# Minibinder design against an SgcJ/EcaC family oxidoreductase

The target is an SgcJ/EcaC family oxidoreductase, or possibly one domain of it, from a Xanthomonadales bacterium.

Target sequence: MRVPLKALALALALGCPIMTWAASAGSFDDTLKQHLQAISERDLESLLATVGDDLNLIFPNGQLVQGKENFRNIHTEWFADTQWRMEISEVSRSVGADMATVLLKYELRDVPEPGQGNPRSAFLVLVFAKSDDGWRLIHDQNTRITPPSN

Starting binder: MEEFDIDSKFFSESYRFIIKIAIRWLENADDPEERRRIAEALYYMLKSDDAEEARRAFRRLFFFY

The two are predicted to dock like this:
Amino acid sequence: MRVPLKALALALALGCPIMTWAASAGSFDDTLKQHLQAISERDLESLLATVGDDLNLIFPNGQLVQGKENFRNIHTEWFADTQWRMEISEVSRSVGADMATVLLKYELRDVPEPGQGNPRSAFLVLVFAKSDDGWRLIHDQNTRITPPSN
Amino acid sequence: MEEFDIDSKFFSESYRFIIKIAIRWLENADDPEERRRIAEALYYMLKSDDAEEARRAFRRLFFFY
Repeated sequence: MRVPLKALALALALGCPIMTWAASAGSFDDTLKQHLQAISERDLESLLATVGDDLNLIFPNGQLVQGKENFRNIHTEWFADTQWRMEISEVSRSVGADMATVLLKYELRDVPEPGQGNPRSAFLVLVFAKSDDGWRLIHDQNTRITPPSN
Repeated sequence: MEEFDIDSKFFSESYRFIIKIAIRWLENADDPEERRRIAEALYYMLKSDDAEEARRAFRRLFFFY
């Protein structure tokens, strides 16, 4: 369906904002929420919209991968895998004007059935920096939580 | 290193990338048990005809260990 030019101008005259609202440059809380929701929904494009070009990704084994393209490649394969389930809770946050950190804890299970599989727990540190375009992830660090000995 | 038929597994750039990463991790691993875990995961990621088995190996290597 084609919208005539006058009809578009009329929509603008009615004060209907059609622009990307300030939510695209919204609060840190909104950006973090989008980032975590994208993981839950396996929404790669939504995830990448919250990610900076030069971020660090540190895996539970301590290995480092850098850059948004490498981050994309890892998450492309991870999101294609529908077997895992991840439950994330927030431990703490520290929000400044230009930088924000959040400490999360997650449990990752390698089977889809609720309550099944042995979870692997980790701390997740996310660091976001505010730019002209909004908050962007610049550091993603996973630290494996070793269960205590019995 | 044994030759594997990886052509059936290399339909995407992202899968090739995770294979390259796993190979790099194997080359840099000093601990014998860690080397064994990486080598085993890489074997399944390269050889398995079962996509779920390959994904499980990837998942466990990159996110569990």

All structures and binding outcomes here are computed predictions, not measurements.

Design 1. The binder takes phenylalanine in place of Tyr15, methionine in place of Phe17, valine in place of Ile21 and lysine in place of Arg59. It ranks far worse than the starting baseline, with no reliable pose. Phe17 had rested on the target's helix at Asn70, Asn73 and Ile74, and Arg59 had paired with the target's Asp81. Either site could be responsible, as could the other two.

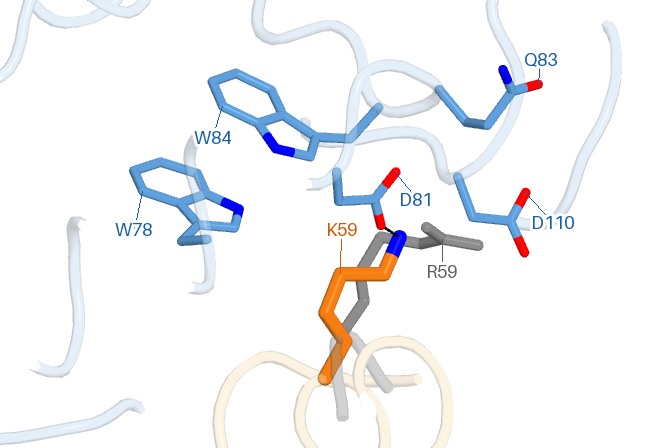
Lysine in place of Arg59 near target Trp78, Asp81 and Asp110, with the old side chain gray, the new one orange and target residues blue. Only one of the repeated predictions is pictured each time, with dashes for its possible hydrogen bonds; only those that persist from model to model count as bonds in the text.

Design 2. With leucine in place of Trp25, serine in place of Glu52, aspartate in place of Arg59 and isoleucine in place of Phe64, the binder comes out far behind in the prediction. Its placement is uncertain. Two aromatic contacts are altered, and an acid replaces the partner of the target's Asp81, which may cause repulsion.

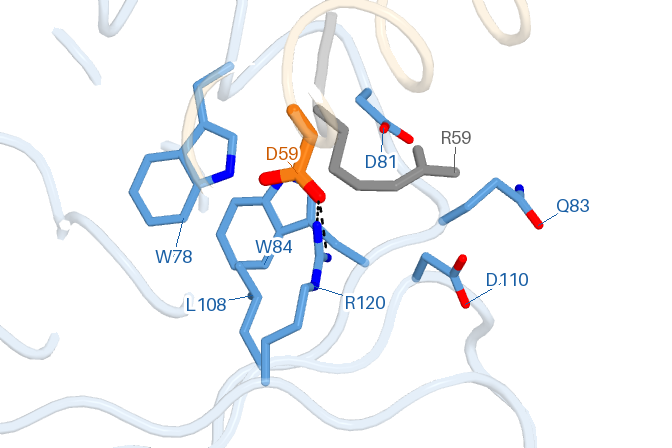
Aspartate in place of Arg59, with target Asp81, Trp84 and Asp110.

Design 3. Lysine in place of Ser14, leucine in place of Trp25, isoleucine in place of Arg59 and tryptophan in place of Phe62 make a much poorer predicted binder. No dependable pose emerges. Ser14 had hydrogen-bonded to the target's Glu77 and Phe62 had met the target's Phe59, so larger side chains may crowd these sites.

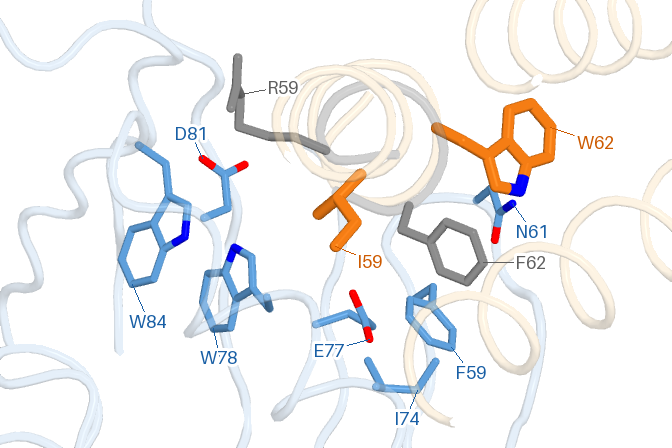
Isoleucine in place of Arg59 and tryptophan in place of Phe62, overlaid on the earlier pose near target Phe59, Trp78 and Asp81.

Design 4. Leucine in place of Trp25 and tryptophan in place of Phe64 rank worse. Trp25 had covered the target's Phe59, Asn61 and Gln63, whereas leucine only grazes the last two. Trp64 keeps the target's Leu108, Asp110 and Arg120 but loses Arg109. Reduced packing may explain the decline, though neither mutation is isolated.

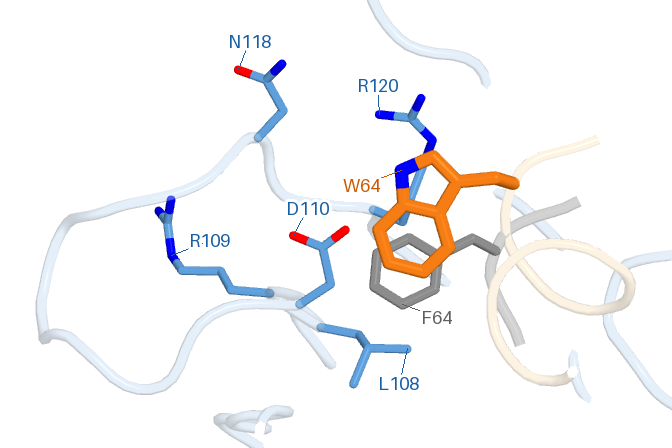
Tryptophan in place of Phe64, with target Leu108, Asp110 and Arg120.

Design 5. Serine in place of Arg24, glycine in place of Phe62, isoleucine in place of Phe63 and asparagine in place of Phe64 are predicted to be very harmful. The binder has no settled position. Three consecutive rings that lay against target residues including Phe59, Trp78 and Leu108 are gone, probably removing too much hydrophobic surface.

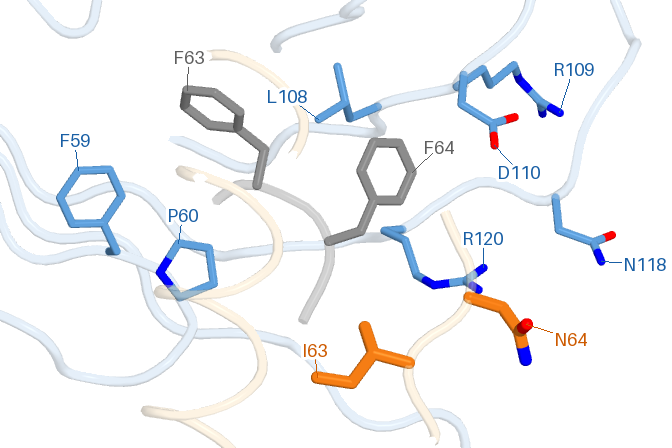
Asparagine in place of Phe64 and isoleucine in place of Phe63, overlaid on the earlier pose near target Phe59, Leu108 and Arg120.

Design 6. This design has leucine in place of Phe17, asparagine in place of Arg60, glutamate in place of Phe63 and isoleucine in place of Tyr65. It ranks far worse and cannot be placed with confidence. Arg60's salt bridge to the target's Asp110 is removed, and a charge replaces a ring that met the target's Phe59 and Trp78, a likely mismatch.

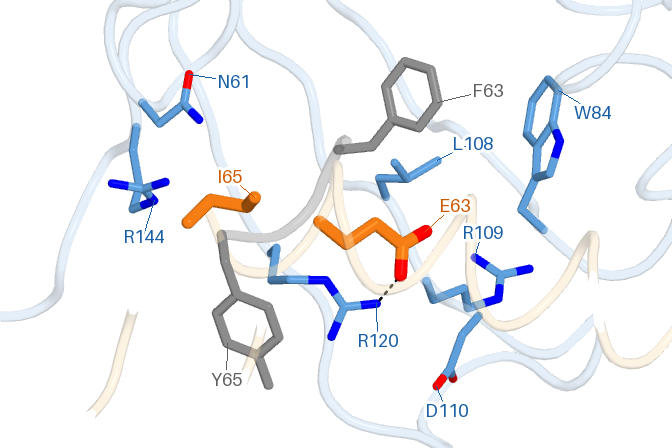
Glutamate in place of Phe63 and isoleucine in place of Tyr65, with target Asn61, Leu108 and Arg120.

Design 7. Arginine in place of Ala51 and valine in place of Glu52 come out ahead in the prediction and form the new baseline. Neither new residue in the binder's third helix touches the target steadily, although Arg55 gains a hydrogen bond to the backbone of the target's Ala80. Direct contacts explain little, but added positive charge may suit the target's nearby Glu77 and Asp81.

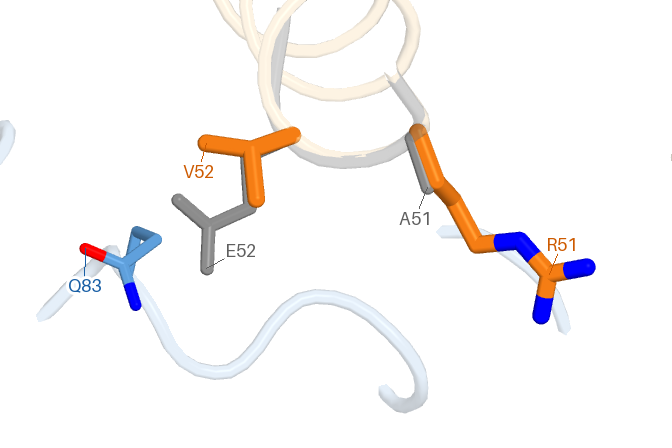
Valine in place of Glu52 and arginine in place of Ala51, with target Gln83.

Design 8. Tyrosine in place of Ser14, asparagine in place of Phe58, aspartate in place of Arg59 and tryptophan in place of Phe64 rank far worse. The pose is unreliable. Phe58 had leaned on the target's Glu77 and Trp78, while Arg59 had bridged the target's Asp81 and Asp110. Lost packing and reversed charge are both plausible causes.

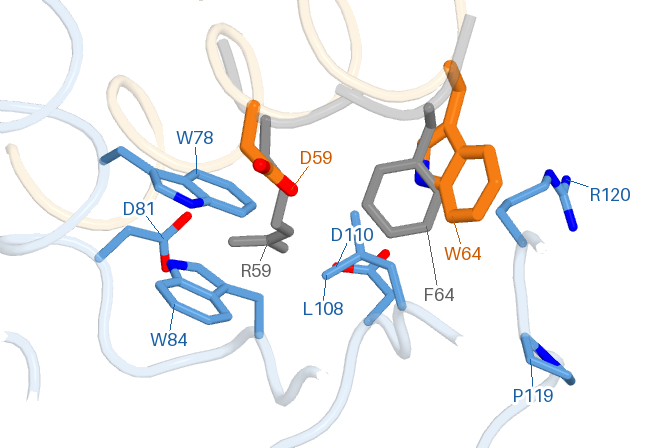
Tryptophan in place of Phe64 and aspartate in place of Arg59, overlaid on the earlier pose near target Asp81, Asp110 and Arg120.

Design 9. The binder receives glutamine in place of Tyr15, leucine in place of Ile18, and glutamate in place of both Arg59 and Tyr65. It is a poorer predicted binder. Glu59 sits close to the like charge of the target's Asp81, and position 15 loses its backbone hydrogen bond to the target's Glu77. Leu18 preserves the old packing, and Glu65 gains a salt bridge to the target's Arg120, evidently too little to compensate.

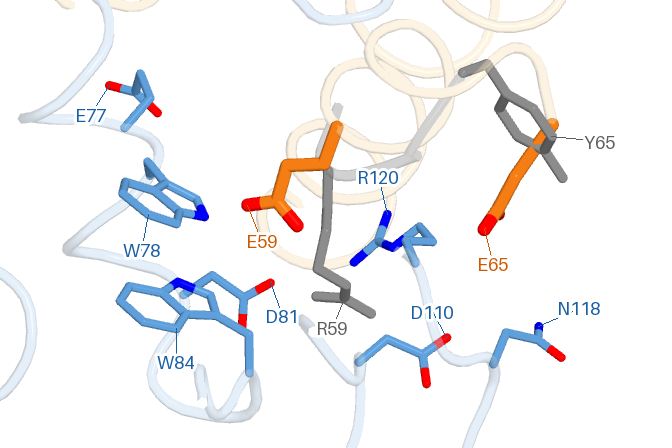
Glutamate in place of Arg59 and Tyr65, with target Asp81, Asp110 and Arg120.

Design 10. Tyrosine in place of Phe17, glutamine in place of Arg59, isoleucine in place of Phe62 and tryptophan in place of Phe63 rank better and are carried forward. The pose shifts. Trp63 leaves Phe63's site for the target's Pro60, Tyr106, Arg120, Ser121, Ala122 and Arg144, a broad surface suited to a large ring. Ile62 lies on the target's Phe59 and Pro60, forming a backbone hydrogen bond with its Asn61, and Tyr17 keeps the old contacts. Gln59 makes little contact, but the binder's Arg56 now pairs with the target's Asp81, so Arg59 appears dispensable here.

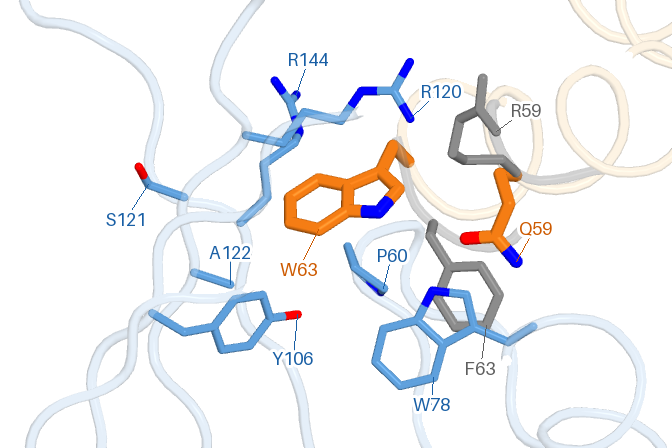
Tryptophan in place of Phe63 and glutamine in place of Arg59, with the old binder overlaid on the new pose near target Pro60, Tyr106 and Arg120.

Design 11. Leucine in place of both Tyr17 and Ile62, tyrosine in place of Arg55 and aspartate in place of Trp63 come out far behind in the prediction. The pose moves again. Asp63 only skims the target's Pro60 and Arg144, Leu62 loses the backbone bond to its Asn61, and Leu17 retains only its Asn73. Tyr55 finds the target's Glu77 and Trp78, but losing the tryptophan's broad contact probably matters more.

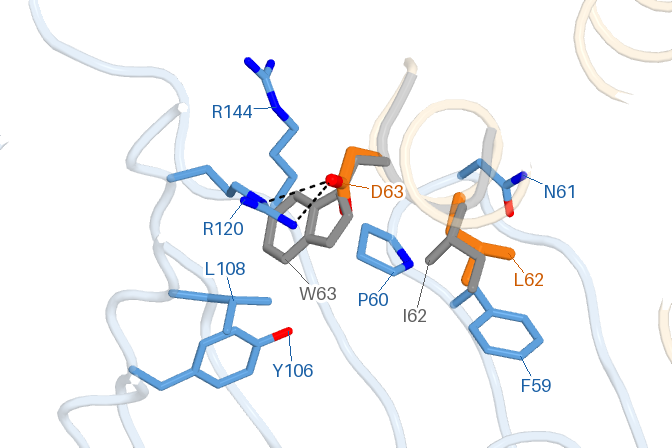
Aspartate in place of Trp63 and leucine in place of Ile62, with target Pro60, Asn61, Tyr106 and Arg144.

Design 12. Tryptophan in place of Tyr15 and aspartate in place of Ile62 are predicted to be harmful. Trp15 meets the target's Glu77 just as tyrosine did. Asp62 keeps the backbone bond but loses the target's Pro60 and sets a charge against its Phe59, making it the likelier cause.

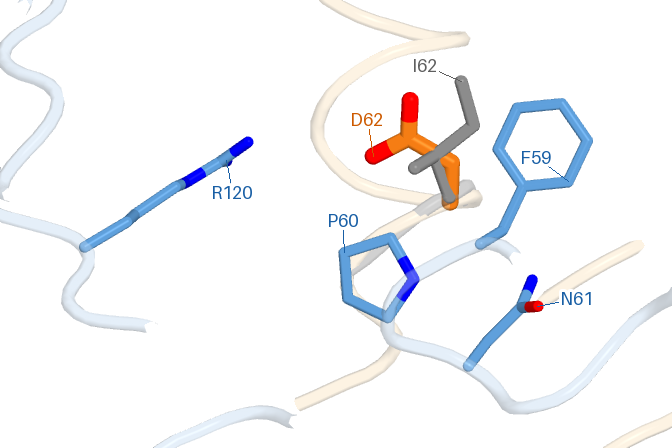
Aspartate in place of Ile62, with target Phe59, Pro60 and Asn61.

Design 13. Alanine in place of both Tyr15 and Glu34, phenylalanine in place of Arg55 and glutamate in place of Tyr65 give a better predicted binder, which becomes the baseline. Phe55 trades a salt bridge for packing on the target's Ile74, Glu77 and Trp78, a largely hydrophobic patch. Glu65 leaves the target's Gln63 to hydrogen-bond with its Asn118 and pair with its Arg120. Ala15 still touches the target's Glu77, and position 34 remains out of contact. The gain belongs to the set as a whole.

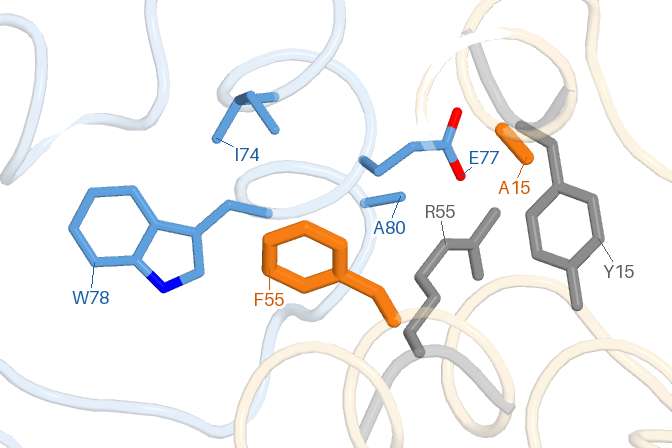
Phenylalanine in place of Arg55 and alanine in place of Tyr15, with target Ile74, Glu77 and Trp78.

Design 14. With proline in place of Ile21, asparagine in place of Phe55, lysine in place of Arg56 and glutamine in place of Leu61, the design ranks far worse. Pro21 loses the target's Val65 and Asn70 and may distort the binder's first helix. Asn55 keeps only the target's Glu77, and Gln61 loses a backbone bond to its Asn61. Despite its charge, Lys56 reproduces neither arginine's salt bridge to the target's Asp81 nor its hydrogen bond to the Asp110 backbone.

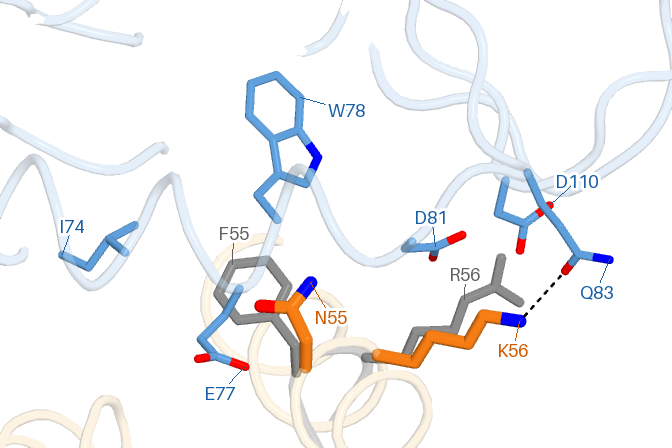
Asparagine in place of Phe55 and lysine in place of Arg56, with target Trp78, Asp81 and Asp110.

Design 15. Glutamate in place of Ile21, tyrosine in place of Arg56, valine in place of Phe58 and threonine in place of Ile62 make a much poorer predicted binder. No trustworthy pose results. Hydrophobic side chains facing the target's Phe59, Val65 and Ile74 become smaller or polar, and the partner of its Asp81 disappears, so several losses probably combine.

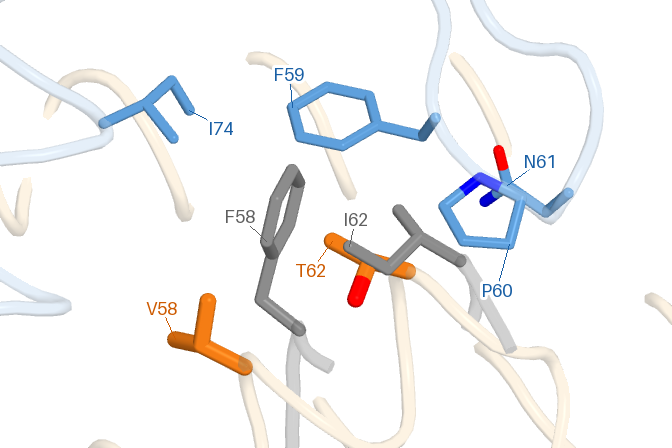
Threonine in place of Ile62 and valine in place of Phe58, with target Phe59, Pro60 and Ile74.

Design 16. Glutamine in place of Ile18, leucine in place of Ile21, and tyrosine in place of both Arg60 and Trp63 are predicted to be very harmful. Gln18, Tyr60 and Tyr63 all add hydrogen bonds, to the target's Asn73, Asp110 and Tyr106 respectively. However, Tyr63 no longer packs against the target's Ser121, Ala122 and Arg144, and Leu21 loses its Asn70. The new polar contacts apparently cannot replace that fit.

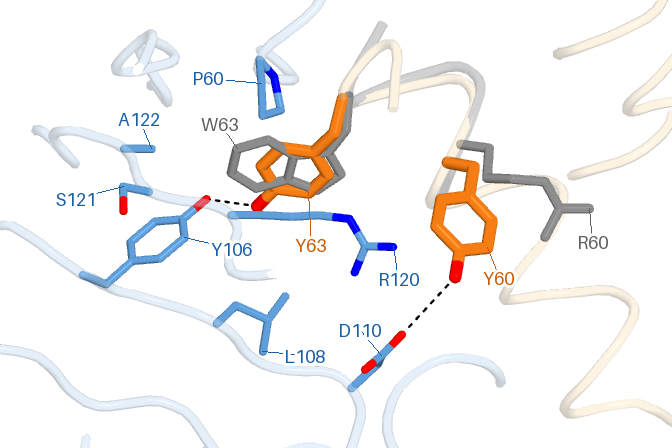
Tyrosine in place of Trp63 and Arg60, with target Tyr106, Asp110, Arg120 and Ala122.

Design 17. Leucine in place of both Trp25 and Phe58 is predicted to be harmless, ranking about level with the baseline, which stays. Both positions lose the target's Phe59: Leu25 keeps only its Gln63, and Leu58 has no steady contact. The binder's Tyr17 picks up the target's Val65, Asn70 and Ile74, perhaps compensating. Neither ring seems essential in this setting.

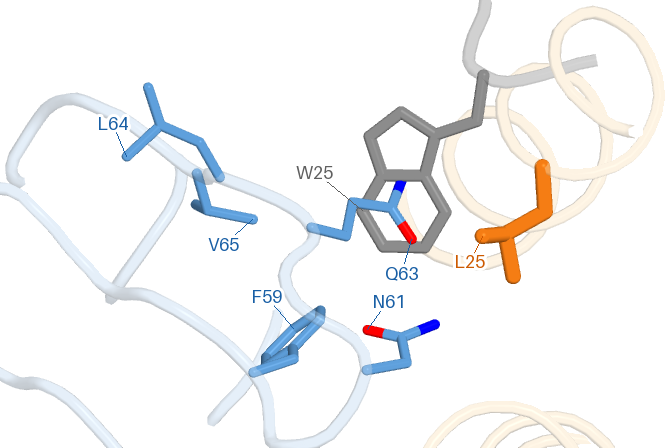
Leucine in place of Trp25, with target Phe59, Gln63 and Val65.

Design 18. Glycine in place of Ser12 and alanine in place of Leu61 come out behind in the prediction. Glycine lacks the hydroxyl that bonded to the target's Glu77. Ala61 loses a backbone hydrogen bond to the target's Asn61, suggesting that leucine helps position the end of the binder's third helix.

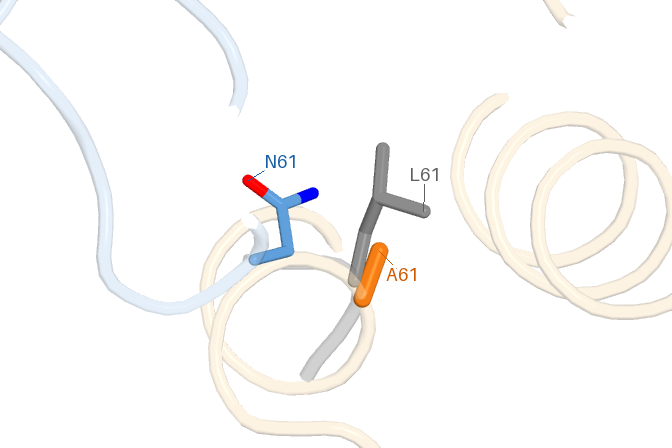
Alanine in place of Leu61, with target Asn61.

Design 19. Phenylalanine in place of Trp25 and leucine in place of Arg51 rank far worse. Phe25 keeps the target's Phe59 and Gln63 but loses its Val65. Arg51, which in this baseline forms a salt bridge with the target's Glu77 and lies on its Ala80, gives way to a leucine that hardly reaches the target. Since design 17 tolerates a smaller residue at 25, losing the arginine is the more probable cause.

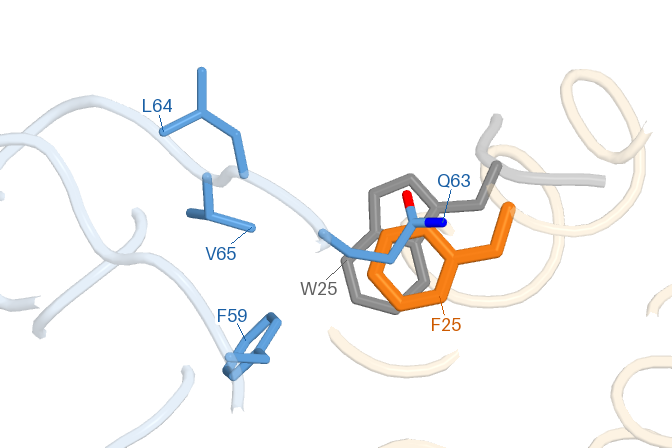
Phenylalanine in place of Trp25, with target Phe59, Gln63 and Val65.

The best is design 13, which combines its own mutations with those of designs 7 and 10. It ranks far better than the start, with a confident predicted interface.

Final binder: MEEFDIDSKFFSESARYIIKIAIRWLENADDPEARRRIAEALYYMLKSDDRVEAFRAFQRLIWFE

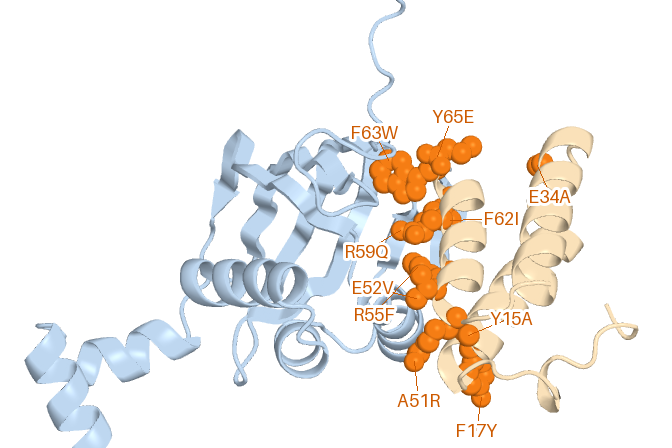
The final complex, with the target pale blue, the binder pale orange and side chains that differ from the start as orange spheres.

The predictions favor hydrophobic packing flanked by complementary charges, though most evidence comes from grouped mutations. At the binder's C-terminal end, they favor tryptophan at 63 against the target's Pro60, Tyr106 and Arg120 to Ala122, isoleucine at 62 against its Phe59, and leucine at 61, whose backbone bonds to its Asn61. The target's helix around Ile74 and Trp78 suits phenylalanine at binder position 55 and isoleucine at 18, with isoleucine at 21 reaching the target's Val65.

Among polar contacts, the predictions favor the binder's Arg51, Ser12 and Ser14 facing the target's Glu77, Arg56 facing Asp81, and Glu65 facing Arg120. Binder positions 15, 25 and 58 appear more forgiving. They disfavor acids at binder positions 59, 62 and 63, proline in the first helix, and trading broad packing for a few extra hydrogen bonds.